# Fitting a minibinder to a bacterial AbiJ N-terminal domain

How can a small helical protein cover a patch of prolines and methionines while also accommodating the charged side chains, amides and backbone groups around it? That is the problem posed by this site on a bacterial AbiJ N-terminal domain-containing protein.

Target sequence: MAPSIRARSAGRDETEFDFMMTDPLALAKRLIALRARIVATFNAGNWEEVGLLSGQSKIITGHDRLLRSLSWHDEDYEGNVLTVLRRISDRDVRALDVIEEYLNEKFPGEEKTEYVSAKPSERKITFAPNVFQIPDGSVESDLVAVMMPFSPEFKPVYEAMKRACTANSLRSMRVDDMWQDSVIVQDIFSLIFRAQVVVVDFSRKNPNVMYETGIAHTLGKHVVPIAQTIDDVPFDMRHHRTLLYLANGEGLQQLERELAAKLKQFGGGGPPIINLGFSR

Starting binder, 64 residues: NNTMELYLAFGAAFQAILKQDPQTPEEAEEAIEAVEAHLREQFGEDDPDITWFVESLREWFASR

The predicted pose of the binder on its target:
Amino acid sequence: MAPSIRARSAGRDETEFDFMMTDPLALAKRLIALRARIVATFNAGNWEEVGLLSGQSKIITGHDRLLRSLSWHDEDYEGNVLTVLRRISDRDVRALDVIEEYLNEKFPGEEKTEYVSAKPSERKITFAPNVFQIPDGSVESDLVAVMMPFSPEFKPVYEAMKRACTANSLRSMRVDDMWQDSVIVQDIFSLIFRAQVVVVDFSRKNPNVMYETGIAHTLGKHVVPIAQTIDDVPFDMRHHRTLLYLANGEGLQQLERELAAKLKQFGGGGPPIINLGFSR
Amino acid sequence: NNTMELYLAFGAAFQAILKQDPQTPEEAEEAIEAVEAHLREQFGEDDPDITWFVESLREWFASR
Repeated sequence: MAPSIRARSAGRDETEFDFMMTDPLALAKRLIALRARIVATFNAGNWEEVGLLSGQSKIITGHDRLLRSLSWHDEDYEGNVLTVLRRISDRDVRALDVIEEYLNEKFPGEEKTEYVSAKPSERKITFAPNVFQIPDGSVESDLVAVMMPFSPEFKPVYEAMKRACTANSLRSMRVDDMWQDSVIVQDIFSLIFRAQVVVVDFSRKNPNVMYETGIAHTLGKHVVPIAQTIDDVPFDMRHHRTLLYLANGEGLQQLERELAAKLKQFGGGGPPIINLGFSR
Repeated sequence: NNTMELYLAFGAAFQAILKQDPQTPEEAEEAIEAVEAHLREQFGEDDPDITWFVESLREWFASR
């Protein structure tokens, strides 16, 4: 268990590592991918070799079902592989590097199985501290990404935005932006990347919104800033372009009309409009 | 463009503070002050968006 943070800190003391959140999703995806490759390829001899090369023989041979379930082709083998990989990573995550190198050397031709659907995209982009997988496919010209508080009192606000988008033949999507769960950070990036336009609601002054705005701007998306009060809007975003609204019935009708007017240039299914920054 | 770099730096700073996982208001304030000093050194002492960001951090941690 605790082998763990102190040992890794001593052996892998890189500045980038110190500033990155522990990303249990990235580790989980890595373990699941390794499991799939191992299940497709390893015999008992391969496990023995990996144990020697990684220094993790005791974990491998100490699991009472791993090698037995392999030899009998039992249904629990895949689960046993994942359990053993997780225990190995808990002792020394660099052992996963050894296992990956072993797979690449011994089984180089099996990188594209039909069942490796969780294999990440080869294209990546870094917005420190995160490394994002770039989604396959092109920008969806009718998609509007909405970054806003996800709490219940914002539901009527989102419905007004949806109507403004629909009035222009645009689709709106949002992702829960509660950043305490790193699993949604990639989903937020993917939504921004897929969209042509990003509507950002600065209400409630959420610190995450600036990161998302910076990503959207860097990717050339047209950013439409809205807020309930100018005090929640960053100084550089307070130009005459910010759409202010009241969160009541009449105010949301006005938000719908004004947002629909701003979105009109993006409707009609034409080619994506490339935003050259905040030049408005 | 310094504005885009600044906004991305805000995200990195916030995530660094979250990784520290401050347990008291005093720990949060110490982390916020360290981030503020770093940002002002890199992007300018009088940048009003740094002031905005620091206020947003204080509000966020006070609400928890």

The binder meets the target through helices 1 and 3. All structures and binding effects here are computed, not measured. Each mutant is made from, and compared with, the best design so far, called the incumbent.

## F53->Y

Q: Binder F53, on helix 3, rests against target P207. What does adding a hydroxyl do?

A: It is predicted to stabilize the complex, and this mutant becomes the incumbent. In a shifted pose, Y53 still touches target P207, hydrogen-bonds to its backbone and reaches M210. The gain probably comes from adding these contacts without giving up the ring.

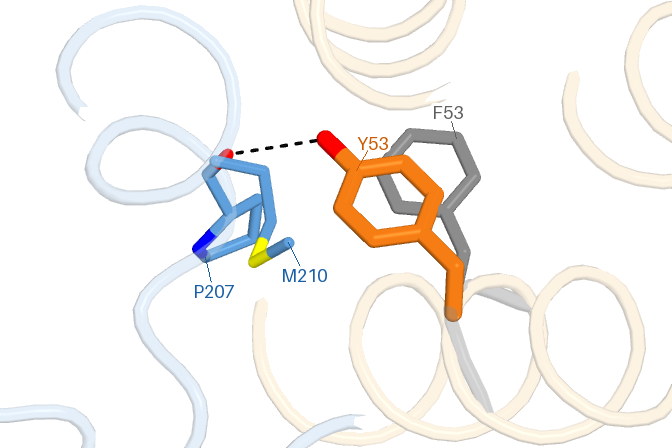
F53->Y beside target P207 and M210, with the old side chain gray, the new one orange and target residues blue. Here and below, any dashes link polar atoms that lie close in one sampled model; a bond that most other predictions lack is treated as absent in the text.

## W60->F

Q: Binder W60, further along helix 3, also touches target P207. How does a smaller ring fare?

A: It ranks about the same, so W60 stays. F60 also meets target P207, suggesting that either aromatic ring can cover the proline.

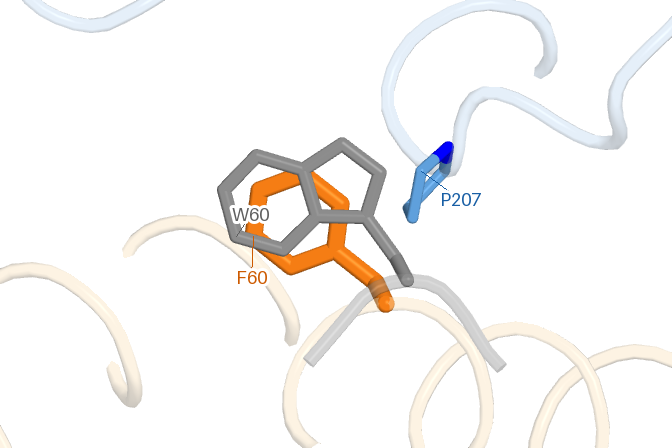
W60->F beside target P207.

## S56->E

Q: Binder S56, on helix 3, lies against target K205. What happens with glutamate here?

A: The mutant ranks far worse and is dropped. E56 touches target K205 without forming a salt bridge, and the shifted binder loses the hydrogen bond from its Q15 to target N130. The longer, charged side chain may fit poorly in this space.

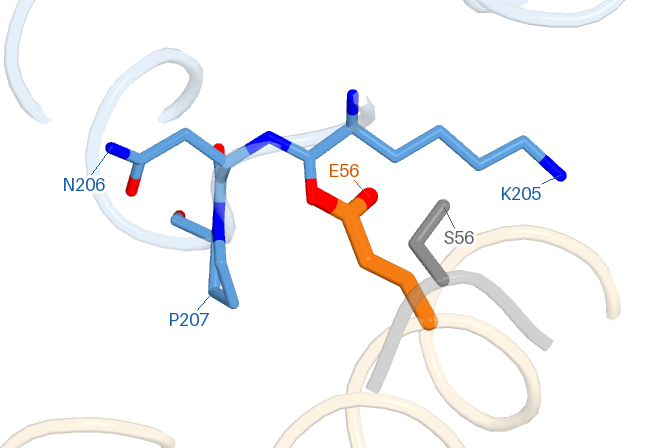
S56->E with target K205, N206 and P207.

## L8->Y

Q: On helix 1, binder L8 nestles among target F127, Y211, G214 and I215. How does tyrosine compare?

A: It is predicted to destabilize the complex greatly, and L8 remains. Y8 keeps only target F127 and G214, while binder W52 loses touch with target F235. A rigid ring with a polar tip probably suits this hollow less well than branched leucine.

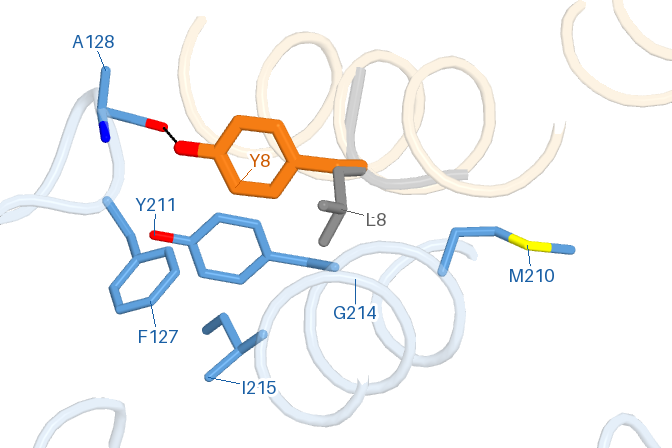
L8->Y among target F127, Y211, G214 and I215.

## Q20->L

Q: Binder Q20, on helix 1, has no lasting contact with the target. Does leucine change anything?

A: The mutant ranks worse, so Q20 is kept. The pose moves, but L20 makes no steady contact either, and the contacts do not explain the result.

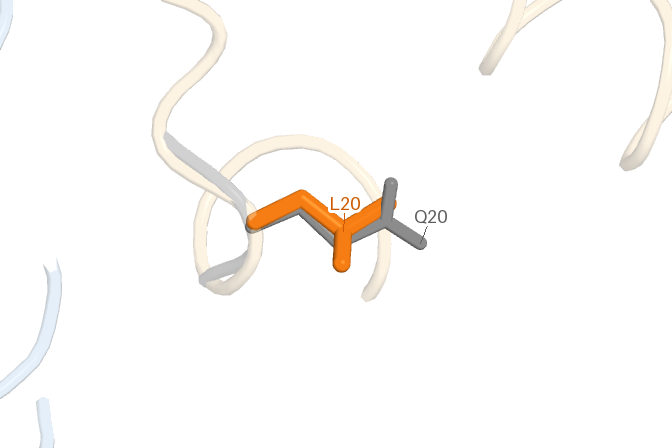
Q20->L, with no target residue close enough to draw.

## W52->M

Q: Binder W52, on helix 3, spans target K205, M210 and D232 through F235, and hydrogen-bonds to the D231 backbone. What does methionine do here?

A: It is predicted to destabilize the complex and is set aside. M52 loses target M210, F235 and the hydrogen bond, and the salt bridge from binder E59 to target K205 disappears. Tryptophan's broad ring and NH donor both seem useful.

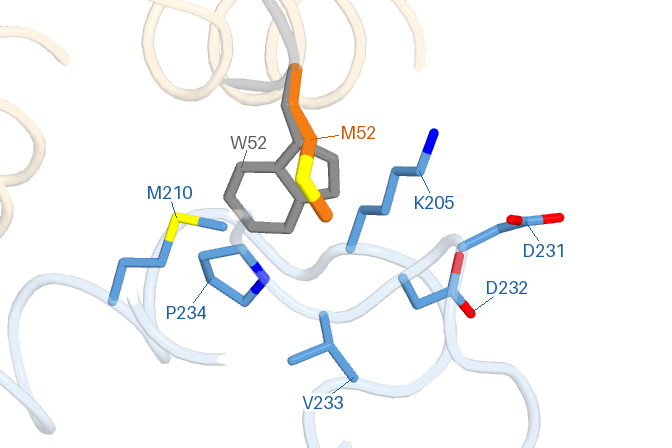
W52->M with target K205, M210 and D231 through P234.

## F14->Q

Q: Binder F14, on helix 1, covers target P207 and N208. What if an amide replaces the ring?

A: The result ranks far worse, leaving the incumbent in place. Q14 hydrogen-bonds to target N208 but gives up the ring's packing. Binder W52 and Y53 also lose their hydrogen bonds to the target backbone. The new polar contact apparently cannot repay these losses.

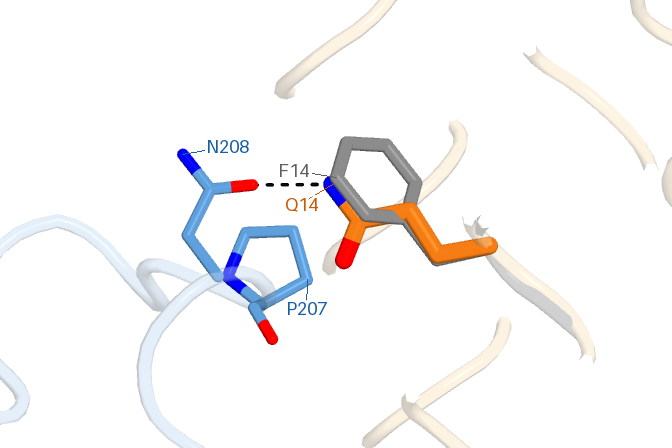
F14->Q beside target P207 and N208.

## Q15->T

Q: Binder Q15, on helix 1, touches target P129 and hydrogen-bonds to N130. How does threonine fare?

A: It ranks worse and is not kept. T15 retains target P129 but loses the bond to N130, probably because it is too short to reach.

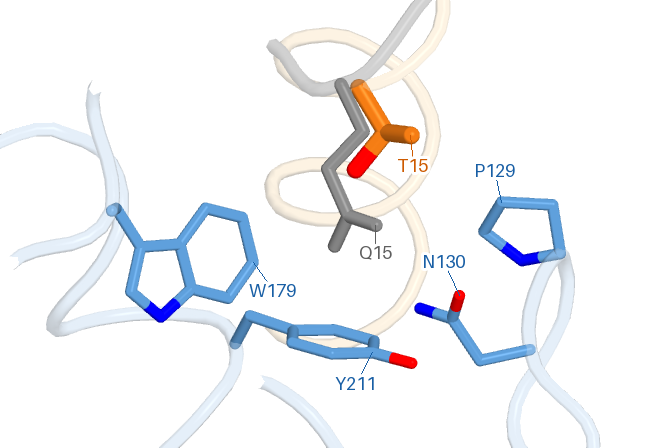
Q15->T with target P129, N130, W179 and Y211.

## D49->A

Q: Binder D49, on helix 3, touches target P234 and F235 and hydrogen-bonds to the backbone of F235 and D236, close to D236's negative charge. What follows from removing its carboxylate?

A: A large destabilization is predicted, so D49 stays. A49 only grazes target F235 and D236, and binder W52 loses target F235. The lost hydrogen bonds and packing likely outweigh any relief from charge repulsion.

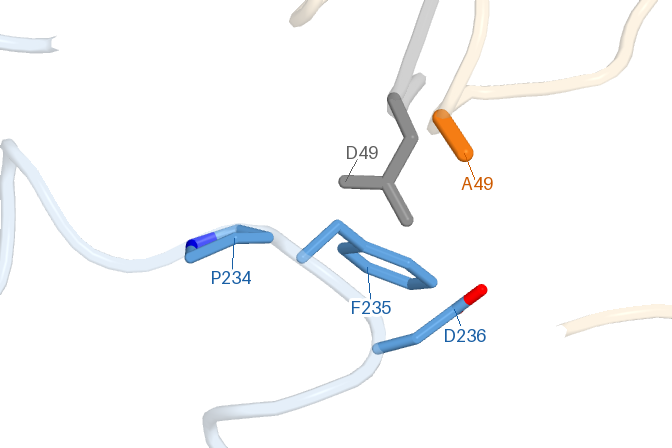
D49->A beside target P234, F235 and D236.

## Q15->E

Q: Binder Q15 meets target P129 and N130 with a neutral side chain. What about an acid of similar shape?

A: This mutant ranks worse, and Q15 remains. E15 keeps both the contact with target P129 and the hydrogen bond to N130, so contacts alone give no explanation. Partly removing a charge from water may be the cost.

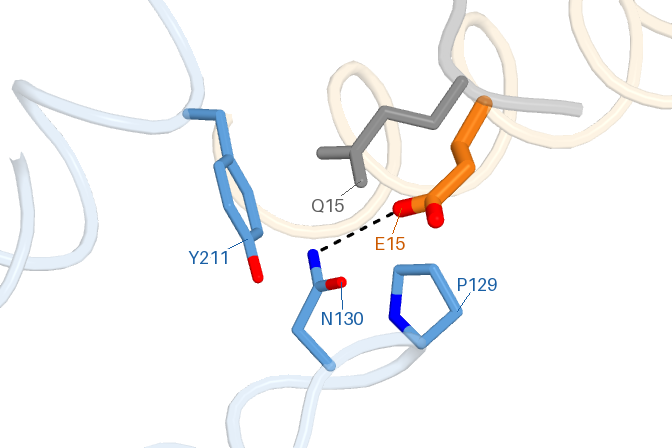
Q15->E with target P129, N130 and Y211.

## F14->H

Q: Binder F14 lays a nonpolar ring on target P207 and N208. How does a polar ring compare?

A: Histidine is predicted to destabilize the complex severely and is discarded. H14 touches target P207 and hydrogen-bonds to N208, but helix 3 contacts rearrange, and binder Y53 loses its bond to the target backbone. Together with the glutamine result, this suggests that nonpolar coverage matters more here than a hydrogen bond.

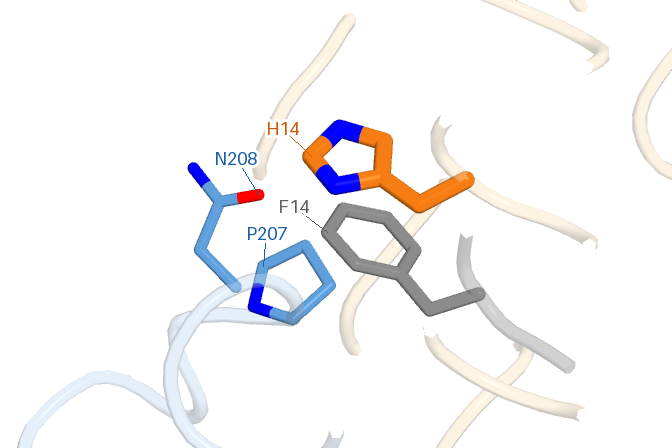
F14->H beside target P207 and N208.

## Y7->F

Q: Binder Y7, on helix 1, sits against target M210, T213, P234 and M237. What does removing its hydroxyl do?

A: The mutant ranks better and becomes the incumbent. F7 keeps those neighbours, adds target F202, G214 and D236, and hydrogen-bonds to D236 through its own backbone. Binder M4, F10 and A12 gain contacts as the pose shifts, although binder L8 loses target F127, Y211 and I215. The plain ring probably settles more easily into this largely nonpolar pocket.

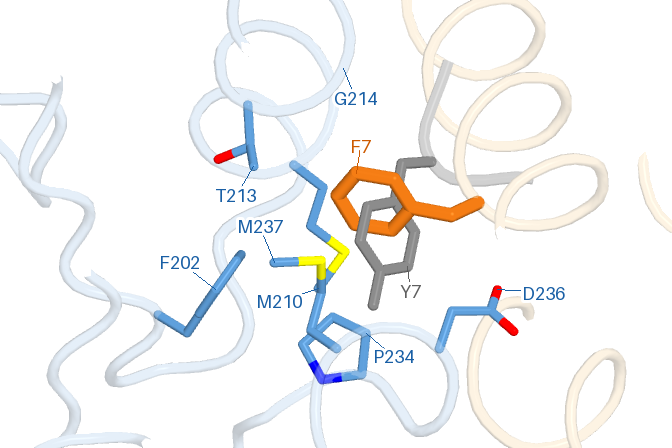
Y7->F among target F202, M210, T213, G214, P234, D236 and M237.

## E5->L

Q: Binder E5, on helix 1, makes no consistent target contact. What happens when it becomes leucine?

A: The mutant ranks far worse, so E5 is retained. L5 has no steady partner either. The pose shifts, with binder T3 and L8 gaining contacts while M4 and F7 lose some, including F7's hydrogen bond to target D236. The effect may be indirect, and these changes do not clearly explain its size.

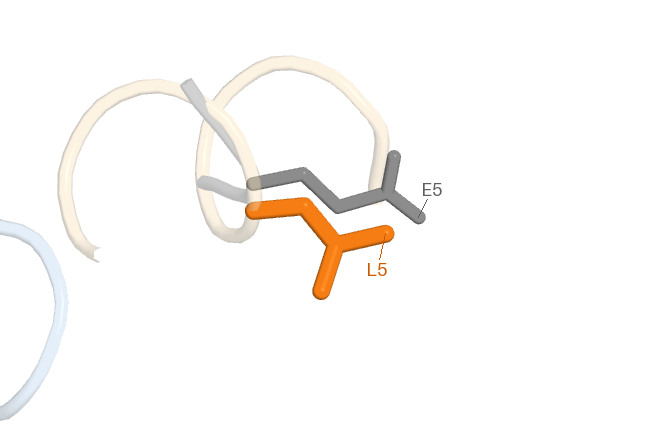
E5->L, with no target residue near enough to show.

## S56->A

Q: Binder S56 borders target K205. How does the position respond to losing its hydroxyl?

A: Alanine is predicted to stabilize the complex and joins the incumbent. A56 still touches target K205, and the unchanged contacts offer no explanation. Unlike glutamate, alanine is small, and it favors helices more than serine does, which may help.

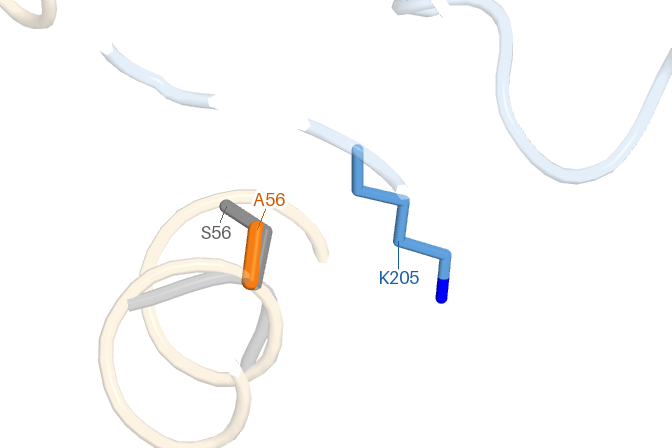
S56->A beside target K205.

## A16->L

Q: Binder A16, on helix 1, just brushes target P129. What does a larger side chain do?

A: The ranking is essentially unchanged, and A16 stays. L16 makes fuller contact with target P129, but that extra packing seems to add little.

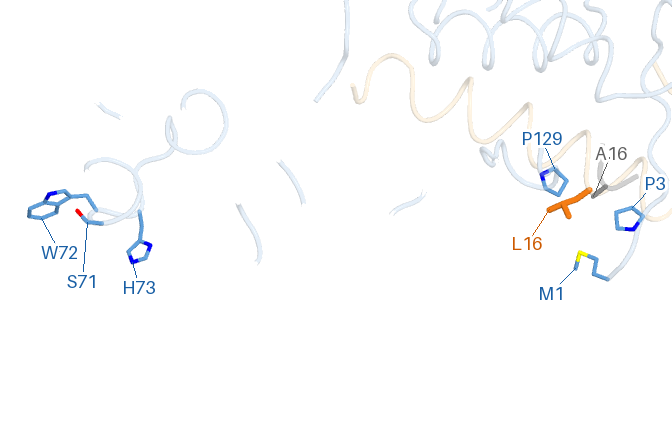
A16->L with target M1, P3, S71, W72, H73 and P129.

## F53->Y + Y7->F + S56->A

The best design overall carries these three replacements. It ranks far better than the start, and its interface is predicted with confidence.

Final sequence: NNTMELFLAFGAAFQAILKQDPQTPEEAEEAIEAVEAHLREQFGEDDPDITWYVEALREWFASR

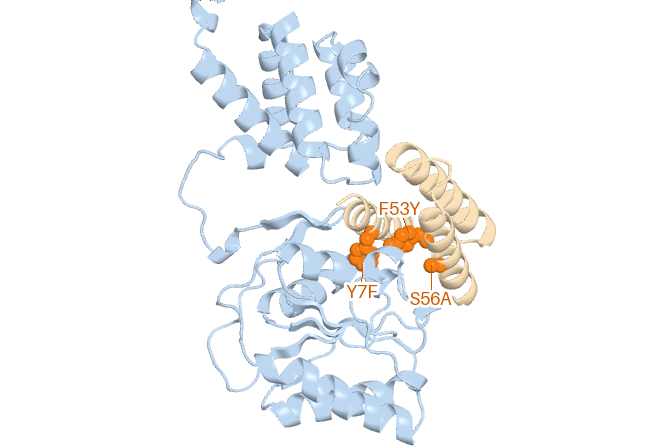
The final complex, with the target pale blue, the binder pale orange and the side chains of F53->Y + Y7->F + S56->A as orange spheres.

## What this target wants from a binder

On binder helix 1, the predictions favor nonpolar rings: F7 against target M210 and M237, and F14 over target P207. They prefer leucine to tyrosine at position 8, and a long, neutral amide at position 15 to reach target N130.

On binder helix 3, they favor aspartate at 49 near target F235, tryptophan at 52 along target D231 through P234, and a small alanine at 56. Position 53 benefits from tyrosine, whose hydrogen bond goes to target D236 in the final model instead of the P207 backbone. Position 60 accepts tryptophan or phenylalanine.

The predictions argue against polar replacements for binder F14, trimming D49 or W52, threonine at 15, and glutamate at 15 or 56. They also disfavor leucine at binder positions 5 and 20, even though neither makes steady contact with the target.